The target is a YraN family protein from Candidatus Paracaedibacteraceae bacterium 'Lake Konstanz', or possibly one domain of it: MQGESVALAFLNLHGYHILAKRYRTPYGEIDIIARYETMIVCVEVKTRSTLNASLHAIQVRQQERIMNAYLHFIQSFPDYANDAVRFDVIVCAPNSKPLHIKNAFEANHD

The starting binder is a 114-residue nanobody: QVQLVESGGGLVQVGGSLRLSCVVSGSKGRLLIMGWYRQAPGKRREMVADIILSGNAFYAGSVKGRFTISRDNAKKTSYLQMNNVKPEDTGVYYCRLISREIYWGQGTQVTVSS

Predicted starting complex, target first:
């Protein structure tokens, strides 16, 4: 998607190294897996018409799918199993800089 | 302050069983992923098992069919049931929590004797 290309460029610009794109497993998927210093960062990319933080929360089912995919990733690449991990969202909207929400799973969704 | 307290380690005979427990206290975030990692002398710490909030579990190939991870969300506790243990299971077992950050326990020694 166009949003993924924008998110990749944004991450590269801010010192992230891309490890995988569209990482898919039978139990879940991650749009972008990146490394920042020694931290693994799992990124969900959202495309919106405007940037609205209240609409960027990740639903519980999608959080579980991302976590499943992360666990499969470290099984496949065990060198990363001891690295810290963070689950982020990048929101892309036309004519706006991407909004990078770090630790997105801690947003309230009840 | 988040604390992870392991218990249940010790000496176990080859082919025997042992149950490890990890109790989380002080967490202010959701307990997203609870896990057990182990480190043998001279080796890197390796994943043994992870379990997500909904109860879906993942295992290292070397322990599949022998070990079972579970969690009790009300007690903020994870368990590692180790059955049919082998000498290569010897090591320090660390519980790991992914919540707002990653937290590690102090580790508990498991020694498999022949």
């Amino acid at each position: 998607m166009q949003g993924e290309s924008v998110a990749l460029a944004f991450l590269n610009l801010h010192g992230y190294h891309i490890l995988a794109k569209r990482y898919r497993t039978p139990y879940g998927e991650i749009d972008i897996i990146a490394r920042y210093e020694t931290m693994i960062v799992c990124v969900e990319v959202k495309t919106r018409s405007t940037l609205n933080a209240s609409l960027h929360a990740i639903q519980v089912r999608q959080q579980e799918r991302i976590m499943n995919a992360y666990l499969h990733f470290i099984q496949s690449f065990p060198d990363y199993a001891n690295d810290a991990v963070r689950f982020d969202v990048i929101v892309c909207a036309p004519n706006s800089k991407p909004l990078h929400i770090k630790n997105a799973f801690e947003a309230n969704h009840d | 302050q988040v604390q992870l307290v392991e218990s249940g380690g010790g000496l176990v005979q080859v082919g025997g069983s042992l149950r490890l427990s990890c109790v989380v206290s002080g967490s202010k975030g959701r307990l997203l992923i609870m896990g057990w990692y182990r480190q043998a002398p001279g080796k890197r710490r390796e994943m043994v098992a992870d379990i997500i909030l909904s109860g879906n579990a993942f295992y290292a190939g070397s322990v599949k069919g022998r070990f079972t991870i579970s969690r009790d969300n009300a007690k903020k506790t994870s368990y590692l049931q180790m059955n049919n243990v082998k000498p290569e299971d010897t090591g320090v077992y660390y519980c790991r929590l992914i919540s707002r950050e990653i937290y590690w326990g102090q580790g508990t020694q498991v020694t498999v004797s022949s």

The site centers on a target helix running through Gln63, Glu64, Met67, Asn68, Tyr70, Leu71 and Gln75. It also takes in the stretch from Asp79 to Phe87, along with Phe105 and Glu106. Numbering is sequential along each chain and follows no antibody scheme. All structures and binding effects here are computed predictions, with nothing measured. Each variant is compared with the parent, the best design so far.

What happens on changing the binder's isoleucine 33 to valine? Predicted binding is about the same, so the parent stays. This CDR1 side chain rests on the target's Met67, Tyr70 and Leu71, and the shorter valine loses only Tyr70. Nearby, the binder's Arg30 gives up two hydrogen bonds while Ser54 gains one.

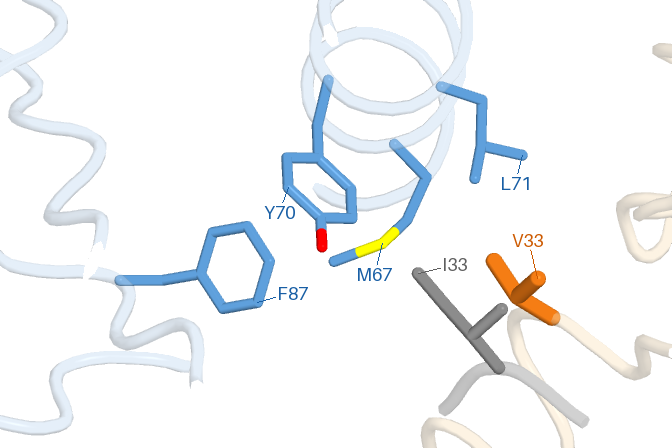
Isoleucine 33 to valine beside Met67, Tyr70 and Leu71, with the old side chain gray, the new one orange and target residues blue. Each close-up shows one of several predicted models, with close polar atoms joined by dashes; only those that persist from model to model count as bonds in the text.

How does arginine 96 to tyrosine, in CDR3, fare? It scores far below the parent, and no reliable binding arrangement emerges. Arg96 only grazes the target's Tyr70 and Ala81, so its contacts do not explain a loss this large.

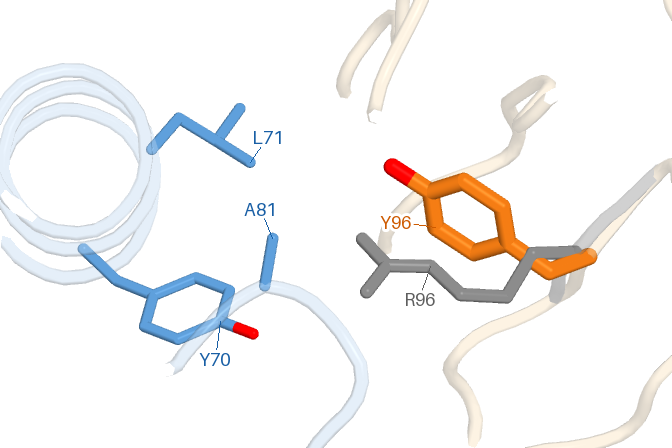
Arginine 96 to tyrosine, overlaid on the parent's pose near target Tyr70, Leu71 and Ala81.

What about isoleucine 52 to threonine, in CDR2? The predicted effect is positive, and this becomes the parent. Isoleucine merely leans on the target's Glu64, whereas threonine hydrogen bonds to it, plausibly because a hydroxyl is a natural partner for a carboxylate. The binder's Leu32 also reaches the target's Phe87.

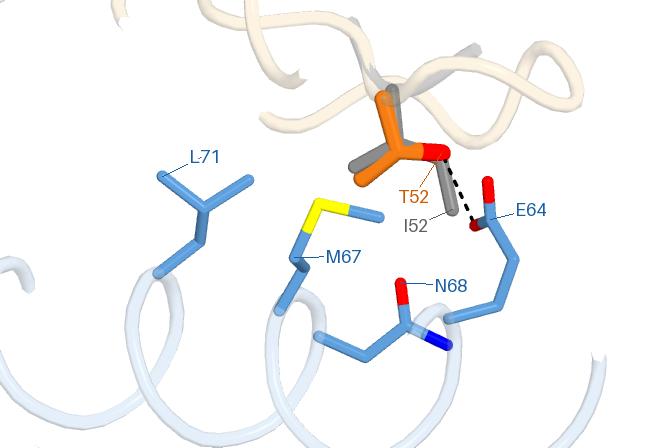
Isoleucine 52 to threonine near target Glu64, Met67 and Asn68.

Does tyrosine 59 to histidine make a difference? The calculation rates it level with the parent, which is kept. This CDR2 position hydrogen bonds to the target's Gln75 through its backbone, something either residue can do.

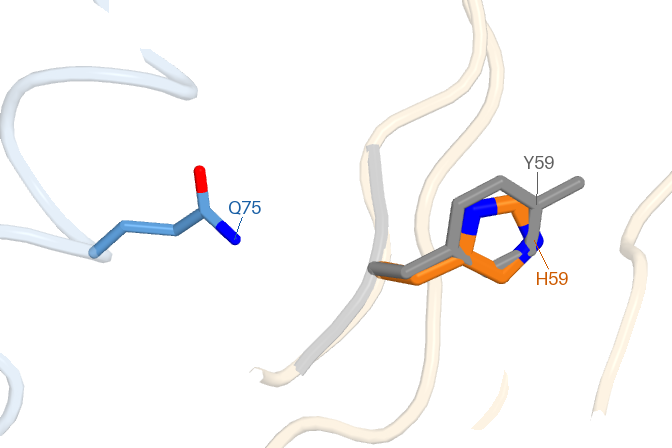
Tyrosine 59 to histidine next to target Gln75.

What does threonine 52 to lysine do? It is predicted to impair binding severely, leaving the complex without a trustworthy structure. A positive charge might seem a good match for the target's Glu64, but lysine is probably too long for a position this close to the helix.

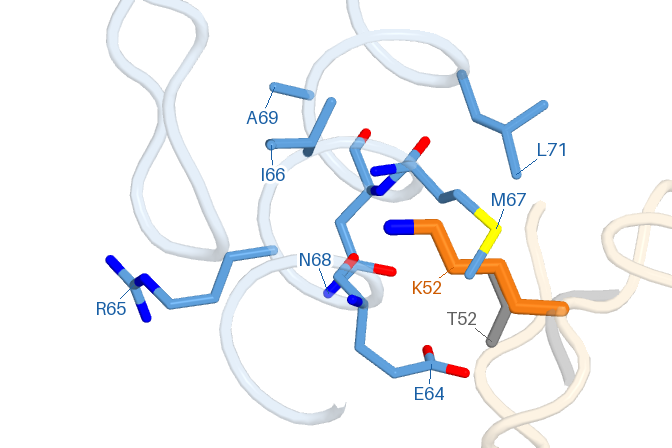
Threonine 52 to lysine, overlaid on the parent's pose by target Glu64, Met67 and Asn68.

What if threonine 52 to valine comes with phenylalanine 58 to valine? The pair is disfavored by the calculation and dropped. Val52 trades the hydrogen bond to Glu64 for contact with the target's Met67 and Leu71. Val58, also in CDR2, keeps Leu71 but touches Gln75 in place of Asn68. Either the missing hydroxyl or the missing ring could be responsible.

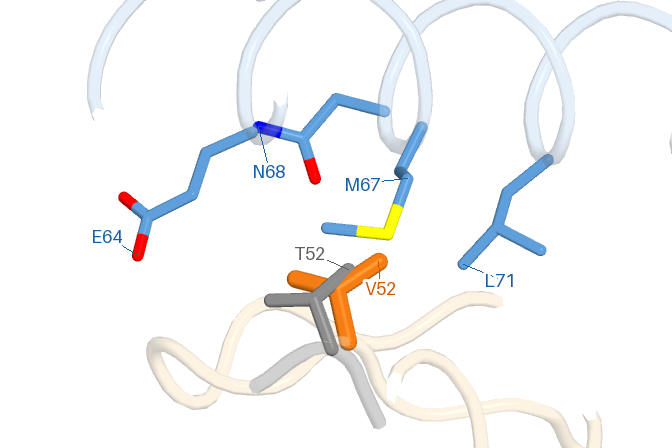
Threonine 52 to valine among target Glu64, Met67, Asn68 and Leu71.

How do leucine 53 to isoleucine and isoleucine 98 to valine work together? The variant is predicted to bind more tightly and takes over as parent. In CDR2, position 53 loses a backbone hydrogen bond to the target's Glu64, while in CDR3 Val98 retains the contact with Val85. The binder's Arg96 now hydrogen bonds to the target's Tyr70 and the backbone of Asp83. The smaller Val98 may let CDR3 settle closer, but neither replacement is tested alone.

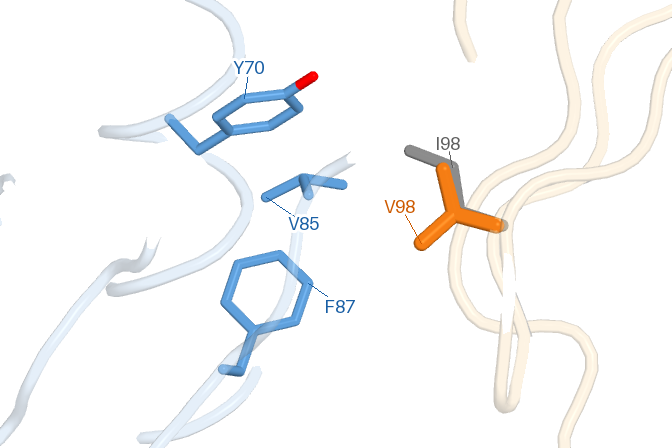
Isoleucine 98 to valine near target Tyr70, Val85 and Phe87.

And phenylalanine 58 to tyrosine? The predicted effect is neutral, so phenylalanine stays. Both rings lie against the target's Asn68 and Leu71. Tyrosine adds a hydrogen bond to Asn68, perhaps worth little because water can satisfy the same groups.

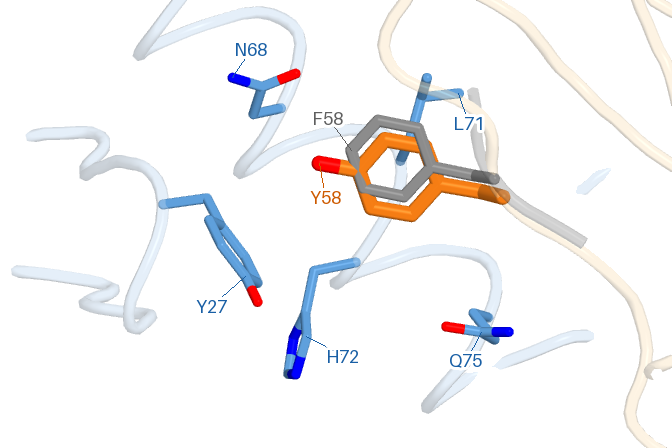
Phenylalanine 58 to tyrosine beside target Asn68 and Leu71.

What follows from leucine 32 to histidine, in CDR1? The variant is predicted to bind more weakly and is set aside. Leucine fits against the target's Met67, Phe87 and Phe105, while histidine keeps only Met67. The binder's Arg30 also loses its hydrogen bonds to Gln63 and Phe105. A polar ring seems poorly suited to this oily patch.

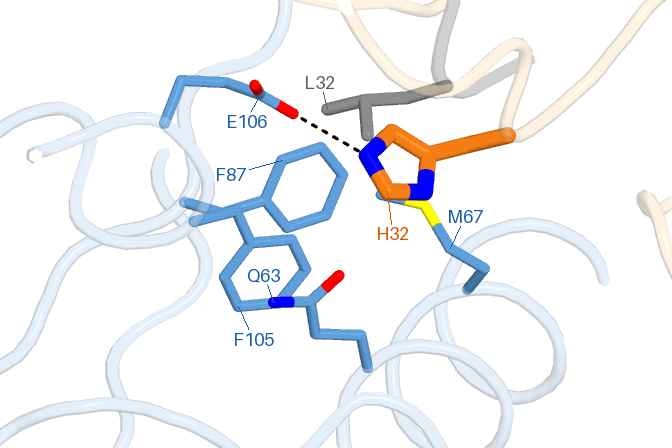
Leucine 32 to histidine by target Met67, Phe87 and Phe105.

How does glycine 29 to proline fare alongside arginine 96 to glutamate? The predicted effect is strongly negative, with no dependable placement on the target. Gly29, in CDR1, hardly reaches the target's Glu106, though proline could distort the loop. Glutamate reverses the charge at 96 and cannot donate a hydrogen bond to the backbone of Asp83. Either could contribute.

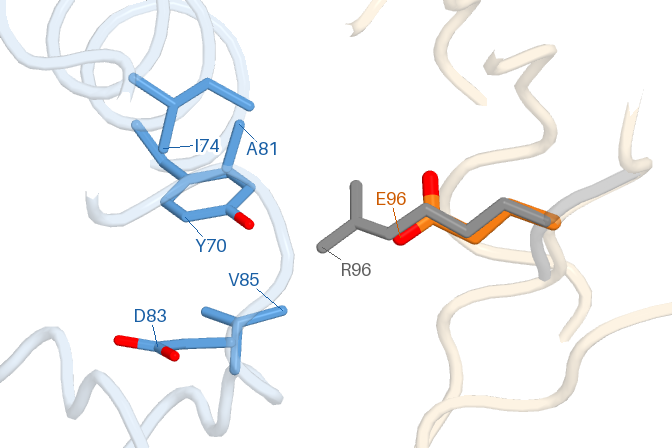
Arginine 96 to glutamate, overlaid on the parent's pose near target Tyr70 and Asp83.

What about arginine 96 to tyrosine combined with arginine 100 to lysine? This scores far below the parent, and the docking is again uncertain. The pair removes the side chain that bonds to the target's Tyr70 and Asp83 and alters CDR3's salt bridge partner for Glu106. Tyr96 alone was enough to upset an earlier parent, so lysine cannot be judged here.

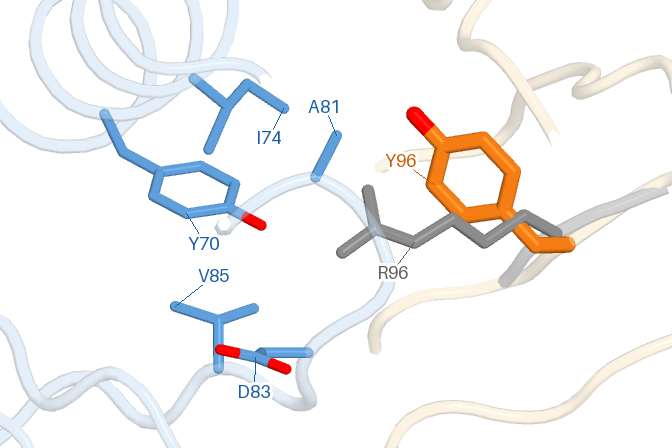
Arginine 96 to tyrosine, overlaid on the parent's pose among target Tyr70, Ala81 and Asp83.

How does arginine 96 to phenylalanine do alone? It is heavily disfavored by the calculation, which finds no convincing complex. Phenylalanine can make neither of arginine's hydrogen bonds, and a broad, rigid ring may not fit where a flexible chain does.

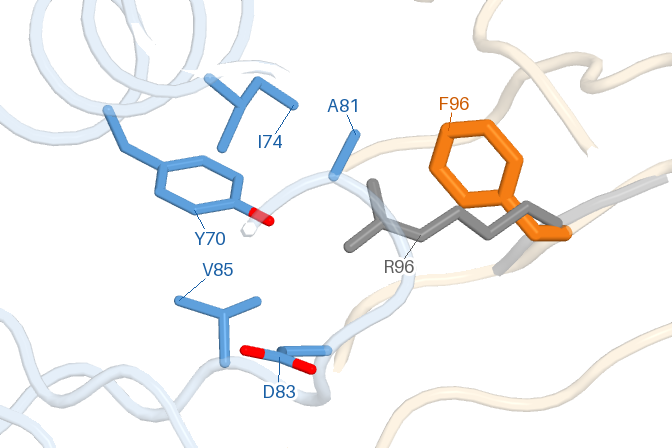
Arginine 96 to phenylalanine, overlaid on the parent's pose by target Tyr70, Asp83 and Val85.

What comes of isoleucine 102 to threonine, in CDR3? It is predicted to improve binding and becomes the parent. Threonine keeps the contact with the target's Ala84 and adds a hydrogen bond to the backbone of Val85, suggesting that this strand edge suits a small polar group. The binder's Phe58, Arg100 and Trp104 also gain contacts, with Tyr27, Asn103 and Asn82 respectively.

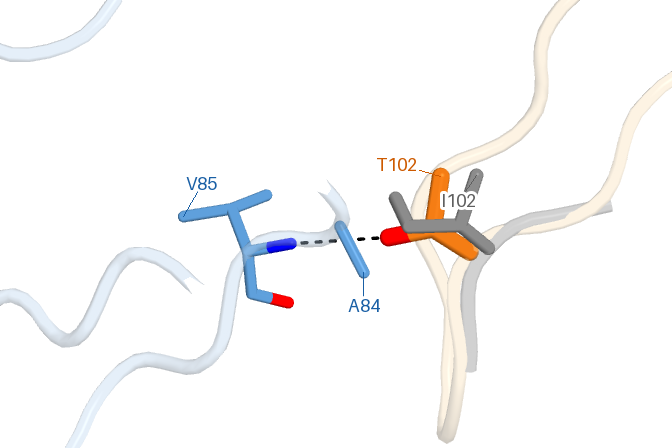
Isoleucine 102 to threonine beside target Ala84 and Val85.

What if isoleucine 33 to serine is paired with arginine 96 to methionine? The variant scores below the parent and is not kept. Serine only brushes the target's Met67 and Leu71, where isoleucine covered both plus Tyr70, and methionine makes no lasting contact. Their shares of the loss are unclear. The complex does still form in the model, hinting that position 96 accommodates a flexible chain more readily than a ring.

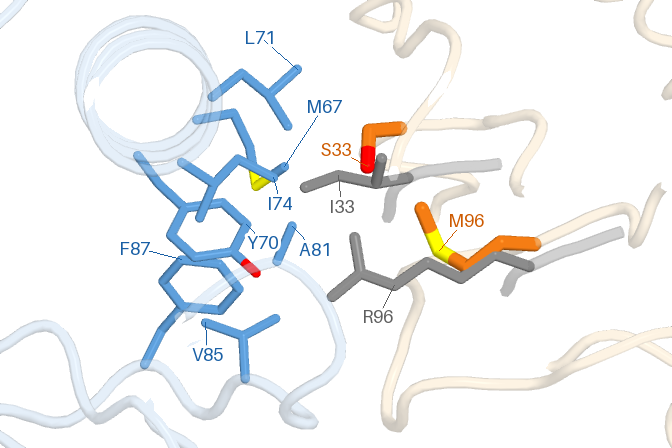
Isoleucine 33 to serine and arginine 96 to methionine near target Met67, Tyr70, Leu71 and Ala81.

What does threonine 52 to isoleucine, restoring the original residue, do now? It scores about the same as the parent, so threonine remains. Isoleucine still touches the target's Glu64 but loses the hydrogen bond and the contact with Met67. Threonine's earlier advantage apparently depends on the rest of the design.

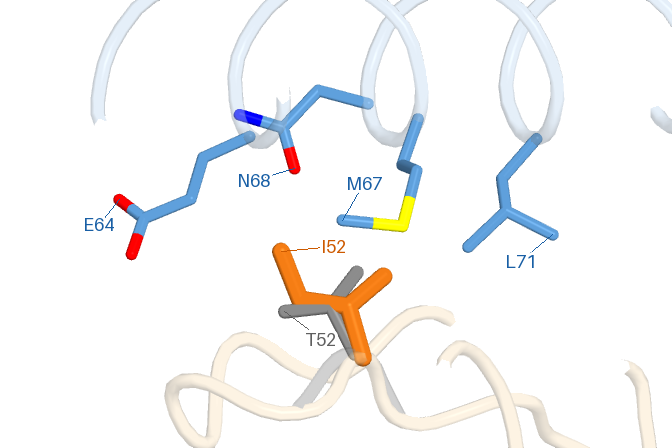
Threonine 52 to isoleucine by target Glu64 and Met67.

Does glycine 29 to glutamate matter? Predicted binding is essentially unchanged, and glycine is kept. Both residues scarcely touch the target's Glu106, so the like charges can probably stay apart. The binder's Arg100 loses contacts with Asn103 and Glu106 at no evident cost.

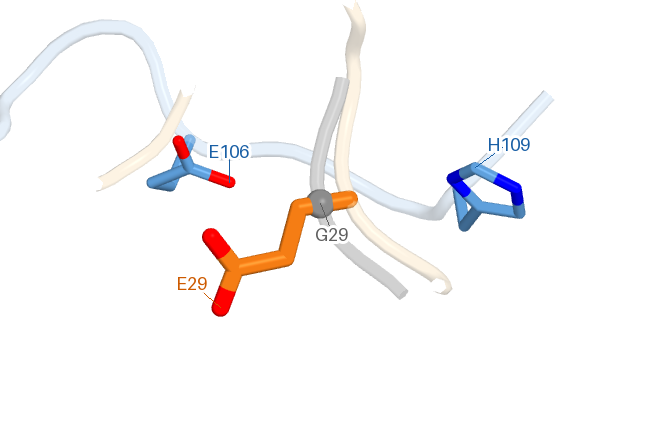
Glycine 29 to glutamate near target Glu106 and His109.

What about glycine 29 to serine? The predicted effect is neutral, leaving the parent in place. Serine hydrogen bonds to the target's Glu106, but Arg100 sheds the same contacts as with glutamate. A new bond at the rim of the site seems to count for little.

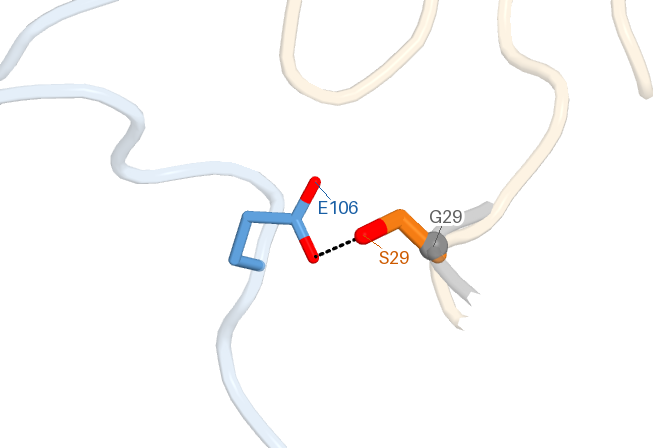
Glycine 29 to serine next to target Glu106.

The best design carries four replacements: isoleucine 52 to threonine, leucine 53 to isoleucine, isoleucine 98 to valine and isoleucine 102 to threonine. It scores far above the start, and its modelled interface is confident. Its sequence is: QVQLVESGGGLVQVGGSLRLSCVVSGSKGRLLIMGWYRQAPGKRREMVADITISGNAFYAGSVKGRFTISRDNAKKTSYLQMNNVKPEDTGVYYCRLVSRETYWGQGTQVTVSS

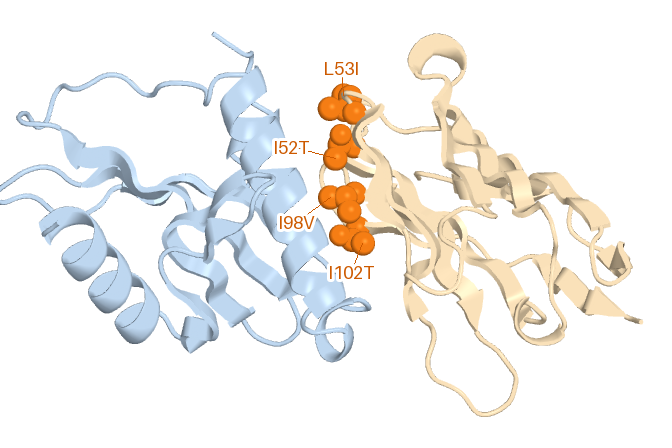
The final complex, with the target pale blue, the binder pale orange and side chains that differ from the start as orange spheres.

For this target, the predictions favor a hydrophobic center ringed by polar contacts. The binder's Leu32 and Ile33 cover the patch formed by the target's Met67, Tyr70, Leu71, Phe87 and Phe105, with valine tolerated at 33. Position 58 takes either phenylalanine or tyrosine against Asn68 and Leu71, and Val98 sits on Val85.

Around that center, the calculations most clearly prefer arginine at 96, bonded to the target's Tyr70 and Asp83. They also favor threonine at 102 for the backbone of Val85, and a compact residue at 52 facing Glu64, where threonine and isoleucine end up level. The binder's Arg30, Arg44 and Arg45 add polar contacts but are untested, while positions 29 and 59 have some latitude. The replacements to avoid are aromatic rings at 96, lysine at 52 and histidine at 32. Glutamate or methionine at 96, serine at 33 and valine at 58 are also suspect, though each appears only alongside another replacement.